# Reading an antibody interface on a Streptomyces NAD-glutamate dehydrogenase

The target, from Streptomyces NAD-glutamate dehydrogenase and possibly a single domain of it: MTIAGVSPVGELVDVFVIYEDGTPAHMQVLAGTEPMLSRPGAFVSRAEYGERVRELREGTAARVAELEAADEAHHRADYDALRAAGVAEDSARRLSGYGGA

The starting antibody Fv, numbered sequentially along each chain: VH: EVQLQESGPSLVKPSQTLSLTCSVTGDSVTKNAWSWIRKFPGNKLEYMGYIKPSGRARYHPSLKSRISITRDTSKNQHYLQLSSVTTEDTATYYCANKKLSYWGEGTLVTVSA VL: DIVLTQSPATLSVTPGDSVSLSCRASQSVIDTLHWYQQKSHESPRLLIKYTFESESGIPSRFSGSGSGTDFTLSINSVETEDFGMYFCQQSLGRFATFGGGTKLEIK

Structure prediction before any mutation:
Amino acid sequence: MTIAGVSPVGELVDVFVIYEDGTPAHMQVLAGTEPMLSRPGAFVSRAEYGERVRELREGTAARVAELEAADEAHHRADYDALRAAGVAEDSARRLSGYGGA
Amino acid sequence: EVQLQESGPSLVKPSQTLSLTCSVTGDSVTKNAWSWIRKFPGNKLEYMGYIKPSGRARYHPSLKSRISITRDTSKNQHYLQLSSVTTEDTATYYCANKKLSYWGEGTLVTVSA
Amino acid sequence: DIVLTQSPATLSVTPGDSVSLSCRASQSVIDTLHWYQQKSHESPRLLIKYTFESESGIPSRFSGSGSGTDFTLSINSVETEDFGMYFCQQSLGRFATFGGGTKLEIK
């Protein structure tokens, strides 16, 4: 940011927070100041913030995968019913939305 | 670094088939899922469908009678075909990865008599 | 499809103002809500993924919050390069859907 490699008074620094509900936040504040939190939380290290973010991402990916699996099972049932009724494989896939294995 | 580039005709006549190519560099077309998105005049974005690593495609229901997404693994490309186009298909077409974190530059396709 | 409704449609501000853009989902998307910026003649640029996680290289003045159905993109002290369109996008469903956009323009 600064050309001389020395920041003027009021340099921004990174601050990391984990609120009581587990939500991480990243903000920049003027050096030497402490931001007011809009709700209860704790200031944490960059490493703690990063681990919390990764944990949430992994948990969300798992939840999404479960929902996708349930949705595909639904489409598989529709596909199977169409095939049992004599619909050709390609047509049954398009009509049911089953993309399957 | 993943890079995506759309190519194809910029002008298509009504009732024809719109055909676009997405060239992928920096990743393998077989290792990820790849998407097509279009942006209409007026800034409406529409997700069209994607092709899975297995090579099977999934299509948005509003398009599934007219859309085909395929690939050529030897060229590291995937393709969009949209049949029976009308002027309402005029849009900027983008290819992207499934997570929509890498986008091509987009190509404007105008459907006009 | 999960409908995303963005408000306001247009937001006119002076550089230096702080703003919030709203995205509401027709059903819960958990935290699978992402924000994009698109300037004229450019491709969409991912800013915030999974509600609050900044993409690499994105200025820290951009932040996201919310959960479930109500989401906010905040821009602290808008800069002149920030003017353009902002879209939210959900990735819970099989096919992504996008909000109608908020245009951020100079007052």

The site includes a helical stretch of the target from Y49 to E72, strand residues such as P24 and Q28, and a glycine-rich tail from G97 onward. The light chain covers the helix and strands, while heavy-chain CDR-H2 reaches E72 and the tail. All structures and binding outcomes here are a model's predictions, not measurements. Each round alters the best design so far, the incumbent.

## Heavy-chain Y59E

What does an acid do in place of this CDR-H2 tyrosine? Computed binding stays about level, and the incumbent remains. Neither side chain holds a steady target contact, although the pose shifts and heavy-chain R56 gains a hydrogen bond to the target's Y98 backbone.

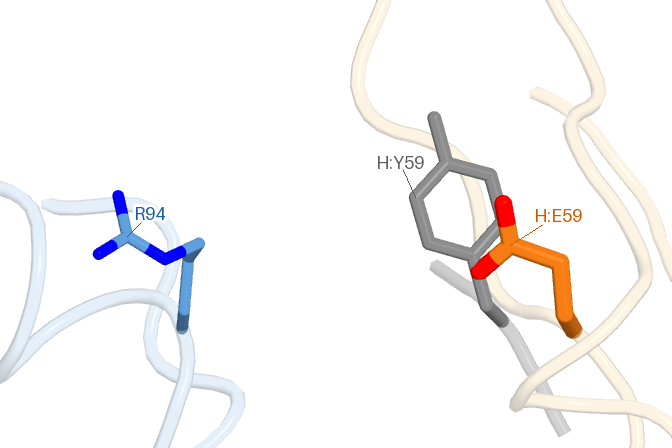
Heavy-chain Y59E near target R94, with the old side chain gray, the new one orange and target residues blue. Dashes in these pictures mark polar contacts in a single prediction; the discussion ignores those that don't recur across predictions.

## Light-chain I30T + L92Y

How do hydroxyl-bearing side chains fare in CDR-L1 and CDR-L3? The pair scores far below the incumbent and is dropped. I30 lies against the target's R63 and L92 against its L67, but the variant cannot be placed reliably. Added polarity may disturb this packing, though neither substitution can be singled out.

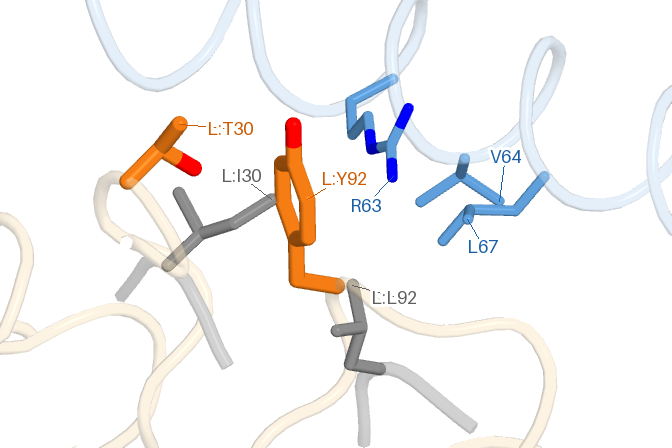
Light-chain I30T + L92Y with target R63, V64 and L67.

## Light-chain Y50N

Can a small amide stand in for this CDR-L2 ring? The variant is predicted to bind far more weakly and is discarded. Y50 rests on the target's R57, and with asparagine no dependable pose emerges. An aromatic face suits arginine's long, flat-tipped side chain, and an amide probably covers too little of it.

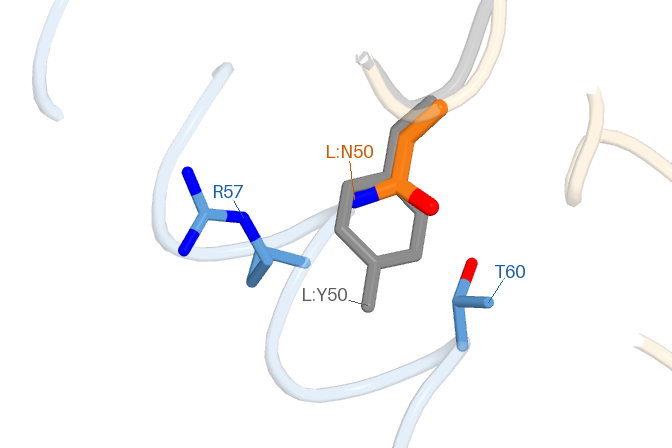
Light-chain Y50N laid onto the earlier pose, with target R57 and T60.

## Light-chain F52V

Will a smaller hydrophobe serve elsewhere in CDR-L2? Computed binding goes down, so phenylalanine stays. F52 packs against the target's P24, whereas the valine variant has no trustworthy placement. Valine may lack the reach.

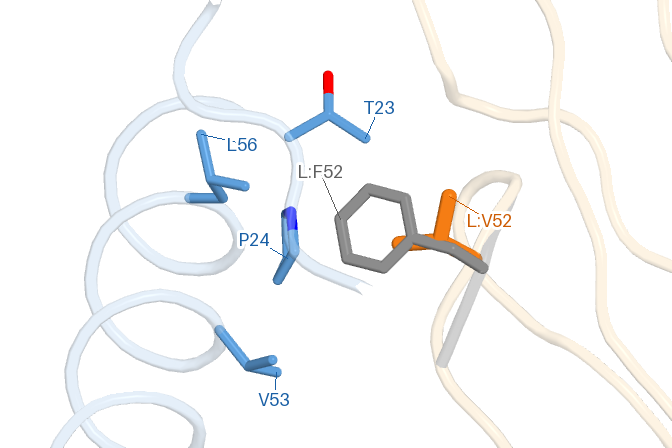
Light-chain F52V laid onto the earlier pose, with target T23, P24, V53 and L56.

## Light-chain I30D

What about a negative charge in CDR-L1? The calculation strongly disfavors it, and isoleucine is kept. I30 leans on the target's R63, so aspartate might seem a natural partner, yet the model finds no convincing pose. This spot appears to value nonpolar contact with the arginine over charge pairing.

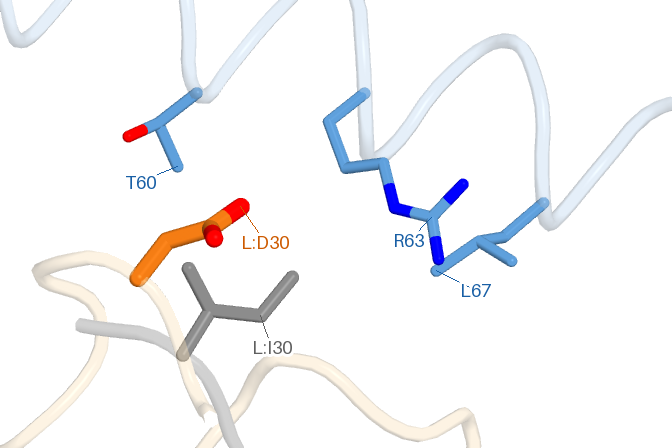
Light-chain I30D with target T60, R63 and L67.

## Heavy-chain R58K + light-chain D31N

What follows from exchanging one base for another and neutralizing an acid? The pair is predicted to improve binding and becomes the incumbent. Heavy-chain K58 preserves the salt bridge to the target's E72 and adds a hydrogen bond to its G97 backbone. Light-chain N31 keeps the hydrogen bond to target T60 and now packs there too. The pose shifts, and light-chain framework N76 hydrogen-bonds to target Q28. Either substitution could be responsible.

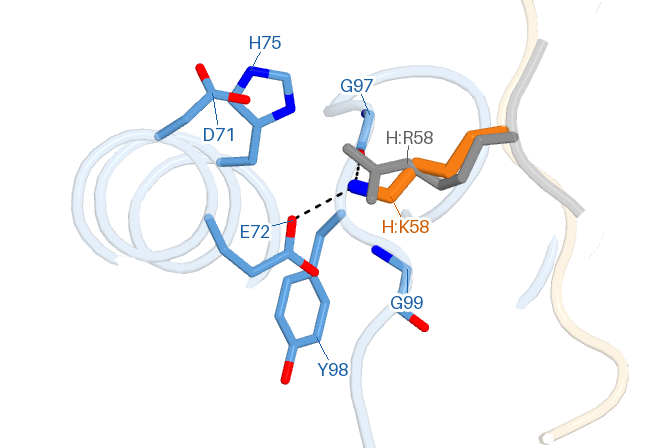
Heavy-chain R58K with target D71, E72, H75 and G97 to G99.

## Heavy-chain R56S + Y59S + light-chain E53Y + L92R

How does the design respond to rearranged charges across three loops? Computed binding falls sharply, and the set is rejected. In the incumbent, heavy-chain R56 pairs with target E89 and heavy-chain Y59 touches target R94. Light-chain E53 bridges to target R57, and light-chain L92 meets target L67. The variant has no reliable pose, and the lost ion pairs and the charge beside a leucine are all plausible causes.

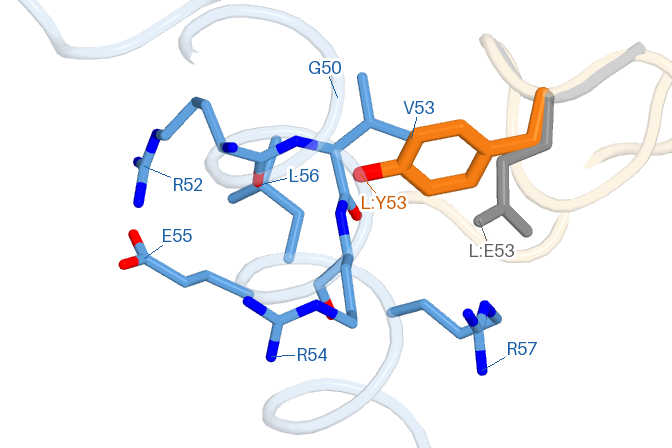
Light-chain E53Y laid onto the earlier pose, with target G50 and R52 to R57.

## Heavy-chain R56Y + light-chain F52A

What if one chain gains a ring while the other loses one? This variant scores far below the incumbent, which stands. Light-chain F52 spans the target's P24, V53 and L56, a nonpolar patch that alanine could hardly fill. Heavy-chain R56 also gives up its pairing with target E89. With no credible pose, the two effects cannot be separated.

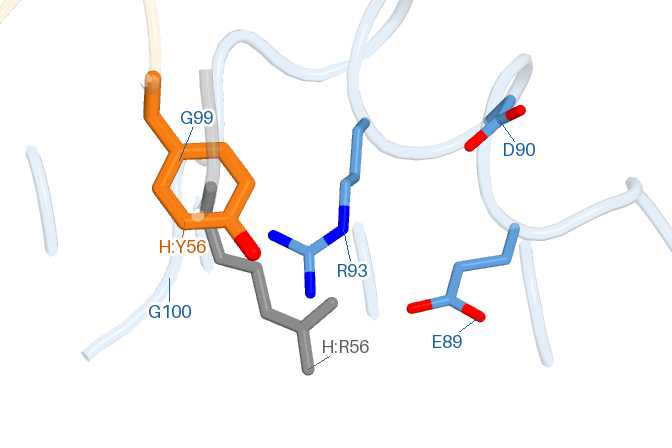
Heavy-chain R56Y with target E89, D90, R93, G99 and G100.

## Heavy-chain S54D + light-chain N31S + L92F + G93R

What comes of two new charges, a smaller polar residue and a new ring? The combination is favored by the calculation and carried forward. Light-chain S31 retains the hydrogen bond to target T60, and light-chain I30 now packs on that threonine. Light-chain F92 keeps the contact with target L67. Light-chain R93, replacing a glycine with no steady contact, also reaches L67 and takes over the salt bridge to target D71 from light-chain R94. Heavy-chain D54 only grazes target G99. The gain belongs to the group as a whole.

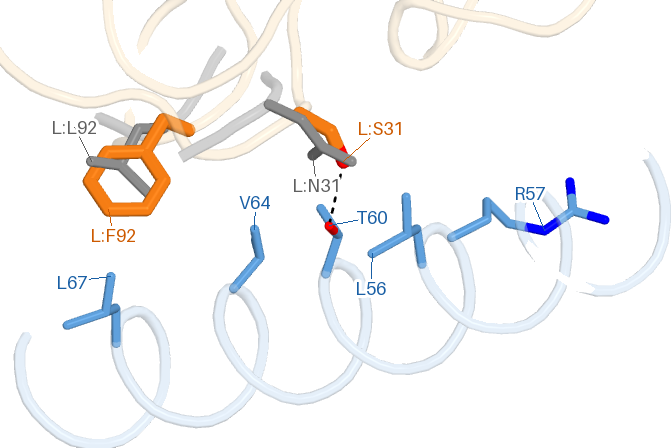
Light-chain N31S + L92F with target L56, R57, T60, V64 and L67.

## Light-chain T32A

Does trimming a CDR-L1 threonine matter? The alanine variant is predicted to bind more tightly and becomes the incumbent. Both side chains only brush the target's T60 and V64, so local contacts do not explain the gain. Elsewhere, light-chain S60 acquires a hydrogen bond to target D14 and light-chain R93 leaves target L67, suggesting a subtle reseating.

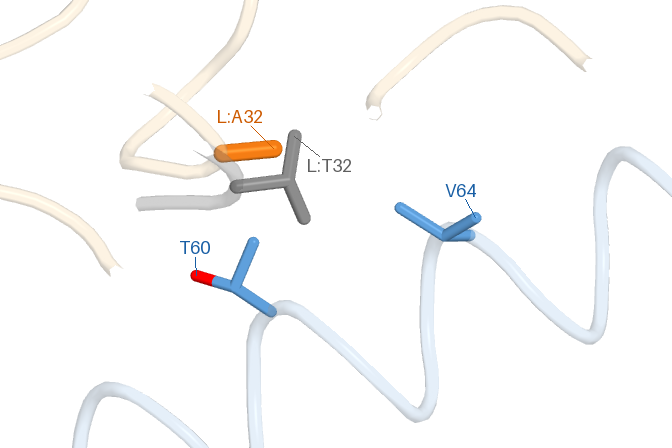
Light-chain T32A with target T60 and V64.

## Light-chain F52M + F92L

Can aliphatic side chains replace two phenylalanines? The swap is predicted to impair binding and is not kept. L92 still meets target L67, but M52 holds only target P24 and V53, missing L56. Light-chain framework S60 and S63 lose their hydrogen bonds to target D14 and H26. A new salt bridge from light-chain R94 to target E72 apparently cannot compensate.

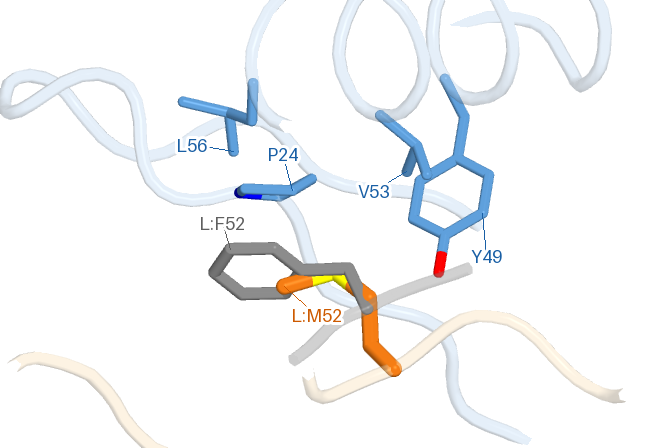
Light-chain F52M with target P24, Y49, V53 and L56.

## Heavy-chain K58F

What happens when a CDR-H2 lysine turns aromatic? Computed binding hardly moves, and lysine stays. The bonds to target E72 and G97 give way to packing on target Y98, while heavy-chain A57 replaces R56 as the hydrogen-bond partner of target G100. The new contacts seem to offset the old.

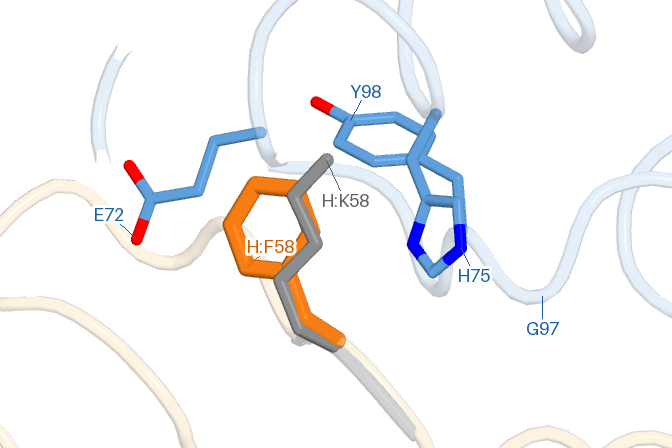
Heavy-chain K58F, the old binder laid onto the new pose, with target E72, H75, G97 and Y98.

## Light-chain S31D + E53R

How does restoring an acid in CDR-L1 combine with reversing a charge in CDR-L2? The calculation heavily disfavors the pair, and it is dropped. S31 hydrogen-bonds to target T60 and E53 bridges to target R57, but the variant has no dependable pose. Since D31 made that hydrogen bond in the starting design, repulsion between light-chain R53 and target R57 is the likelier, though unisolated, cause.

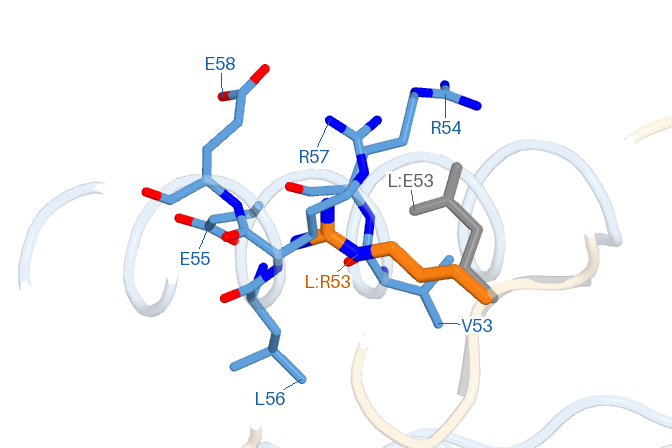
Light-chain E53R laid onto the earlier pose, with target V53 to E58.

## Heavy-chain R56Q + K58N

Can amides take the place of two CDR-H2 bases? The variant scores about even with the incumbent, which is retained. Q56 turns a like-charge encounter with target R93 into a hydrogen bond. N58 trades target E72 and G97 for the G99 backbone, while heavy-chain K52 picks up E72. This region seems able to regroup its polar contacts.

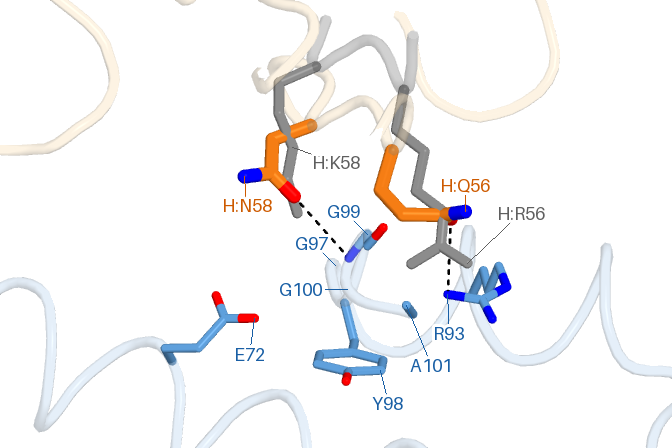
Heavy-chain R56Q + K58N with target E72, R93 and G97 to A101.

## Light-chain F52L + E53S

What do smaller side chains do at these adjacent CDR-L2 positions? Computed binding goes down, leaving the incumbent in place. L52, like methionine, reaches target P24 and V53 but not L56. S53 offers target R57 a hydrogen bond instead of a salt bridge and no longer packs on V53. Light-chain S63 also loses its bond to target H26. Any of these could contribute.

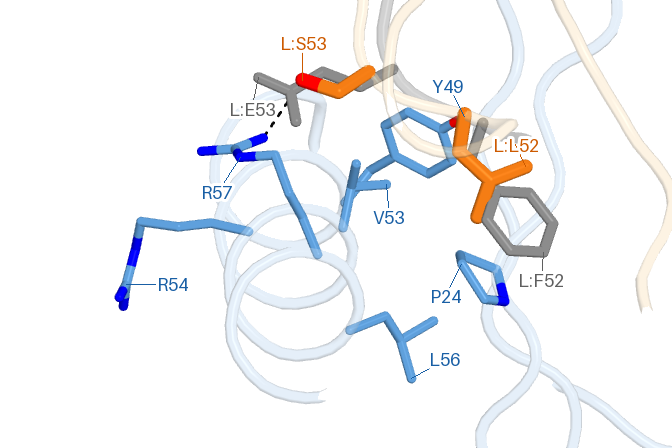
Light-chain F52L + E53S with target P24, Y49, V53, R54, L56 and R57.

## Light-chain K49L + F92Y

What about a framework leucine together with a CDR-L3 tyrosine? Predicted binding is essentially unchanged, so neither is adopted. Position 49 has no steady target contact either way, Y92 still rests on target L67, and light-chain Y50 adds packing on target A61. Tyrosine's tolerance here casts suspicion on I30T in the second round, though the background differs.

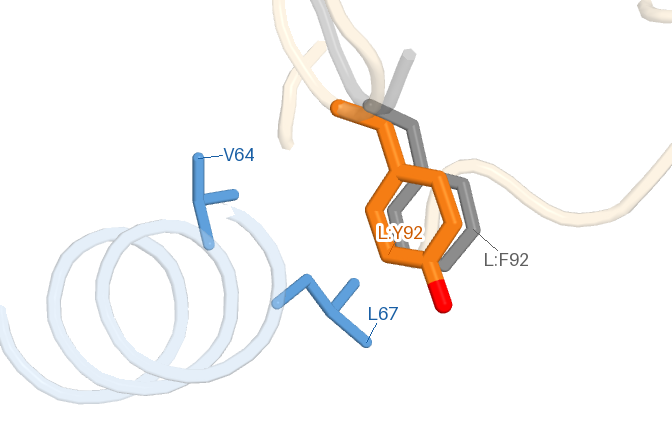
Light-chain F92Y with target V64 and L67.

## Heavy-chain R56G + light-chain Y50G + F52V + F92L

How does the interface respond to shrinking several large side chains? It is predicted to bind much more weakly, and the set is discarded. Heavy-chain G56 and light-chain G50 make no steady target contact. Light-chain V52 keeps only target V53, though L92 still meets target L67. The framework bonds to target D14 and H26 vanish, and new contacts with target T23 and L95 seem a poor exchange.

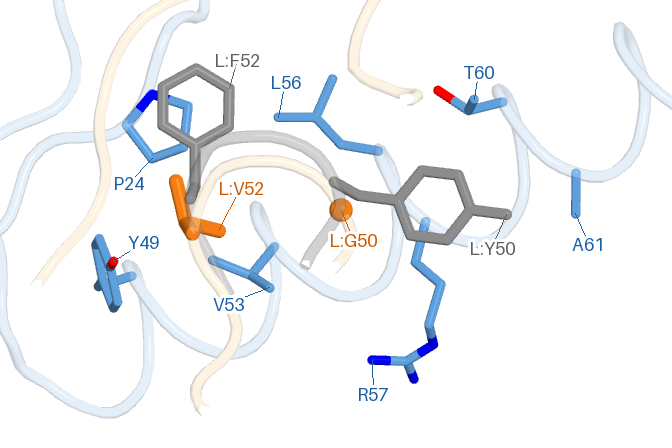
Light-chain F52V + Y50G with target P24, Y49, V53, L56, R57, T60 and A61.

## Heavy-chain R56N + light-chain I30R + A32L + Y50R

What if the light chain gains two arginines and a leucine while the heavy chain gains an amide? The variant scores far below the incumbent and is rejected. No reliable pose emerges, but light-chain R30 and R50 would put positive charge where I30 and Y50 pack on the target's R63 and R57. Light-chain L32 might crowd target T60 and V64, and heavy-chain N56 may lose the bond to target G100.

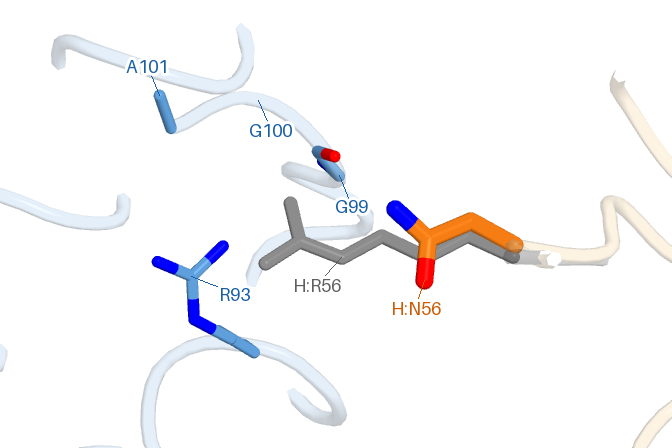
Heavy-chain R56N laid onto the earlier pose, with target R93 and G99 to A101.

## What this target wants from a binder

The best design carries heavy-chain S54D + R58K and light-chain D31S + T32A + L92F + G93R. It is predicted to bind far more tightly than the start, with a confidently modelled interface.

Its sequence: VH: EVQLQESGPSLVKPSQTLSLTCSVTGDSVTKNAWSWIRKFPGNKLEYMGYIKPDGRAKYHPSLKSRISITRDTSKNQHYLQLSSVTTEDTATYYCANKKLSYWGEGTLVTVSA VL: DIVLTQSPATLSVTPGDSVSLSCRASQSVISALHWYQQKSHESPRLLIKYTFESESGIPSRFSGSGSGTDFTLSINSVETEDFGMYFCQQSFRRFATFGGGTKLEIK

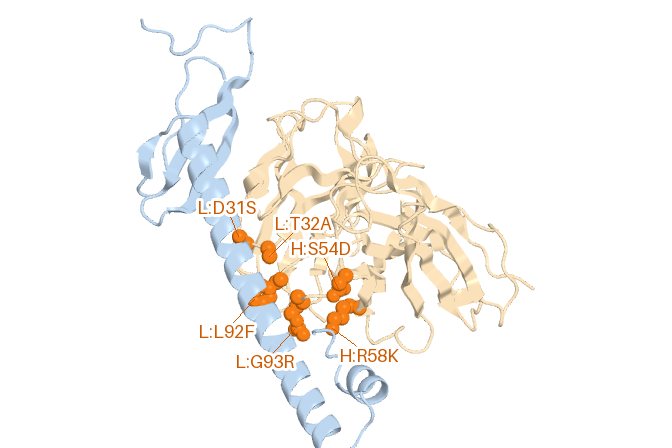
The final complex, target pale blue and binder pale orange, with side chains that differ from the start as orange spheres.

The predictions favor an interface carried by the light chain. It works best with tyrosine at 50 against target R57 and T60, phenylalanine at 52 across target P24, V53 and L56, and isoleucine at 30 on target R63. Glutamate at 53 complements target R57, although it is never varied alone. A small hydrogen-bonding residue suits 31, alanine is preferred to threonine at 32, and a large hydrophobic or aromatic side chain suits 92, over target L67. Light-chain framework S60, S63 and N76 extend the contact onto the target's strands.

Heavy-chain 56 and 58, facing the target's E72 and tail, appear more forgiving, accepting amides together or phenylalanine at 58. The calculations argue against shrinking the CDR-L2 rings, making light-chain 30 polar or charged, and placing positive charge opposite the target's R57 and R63.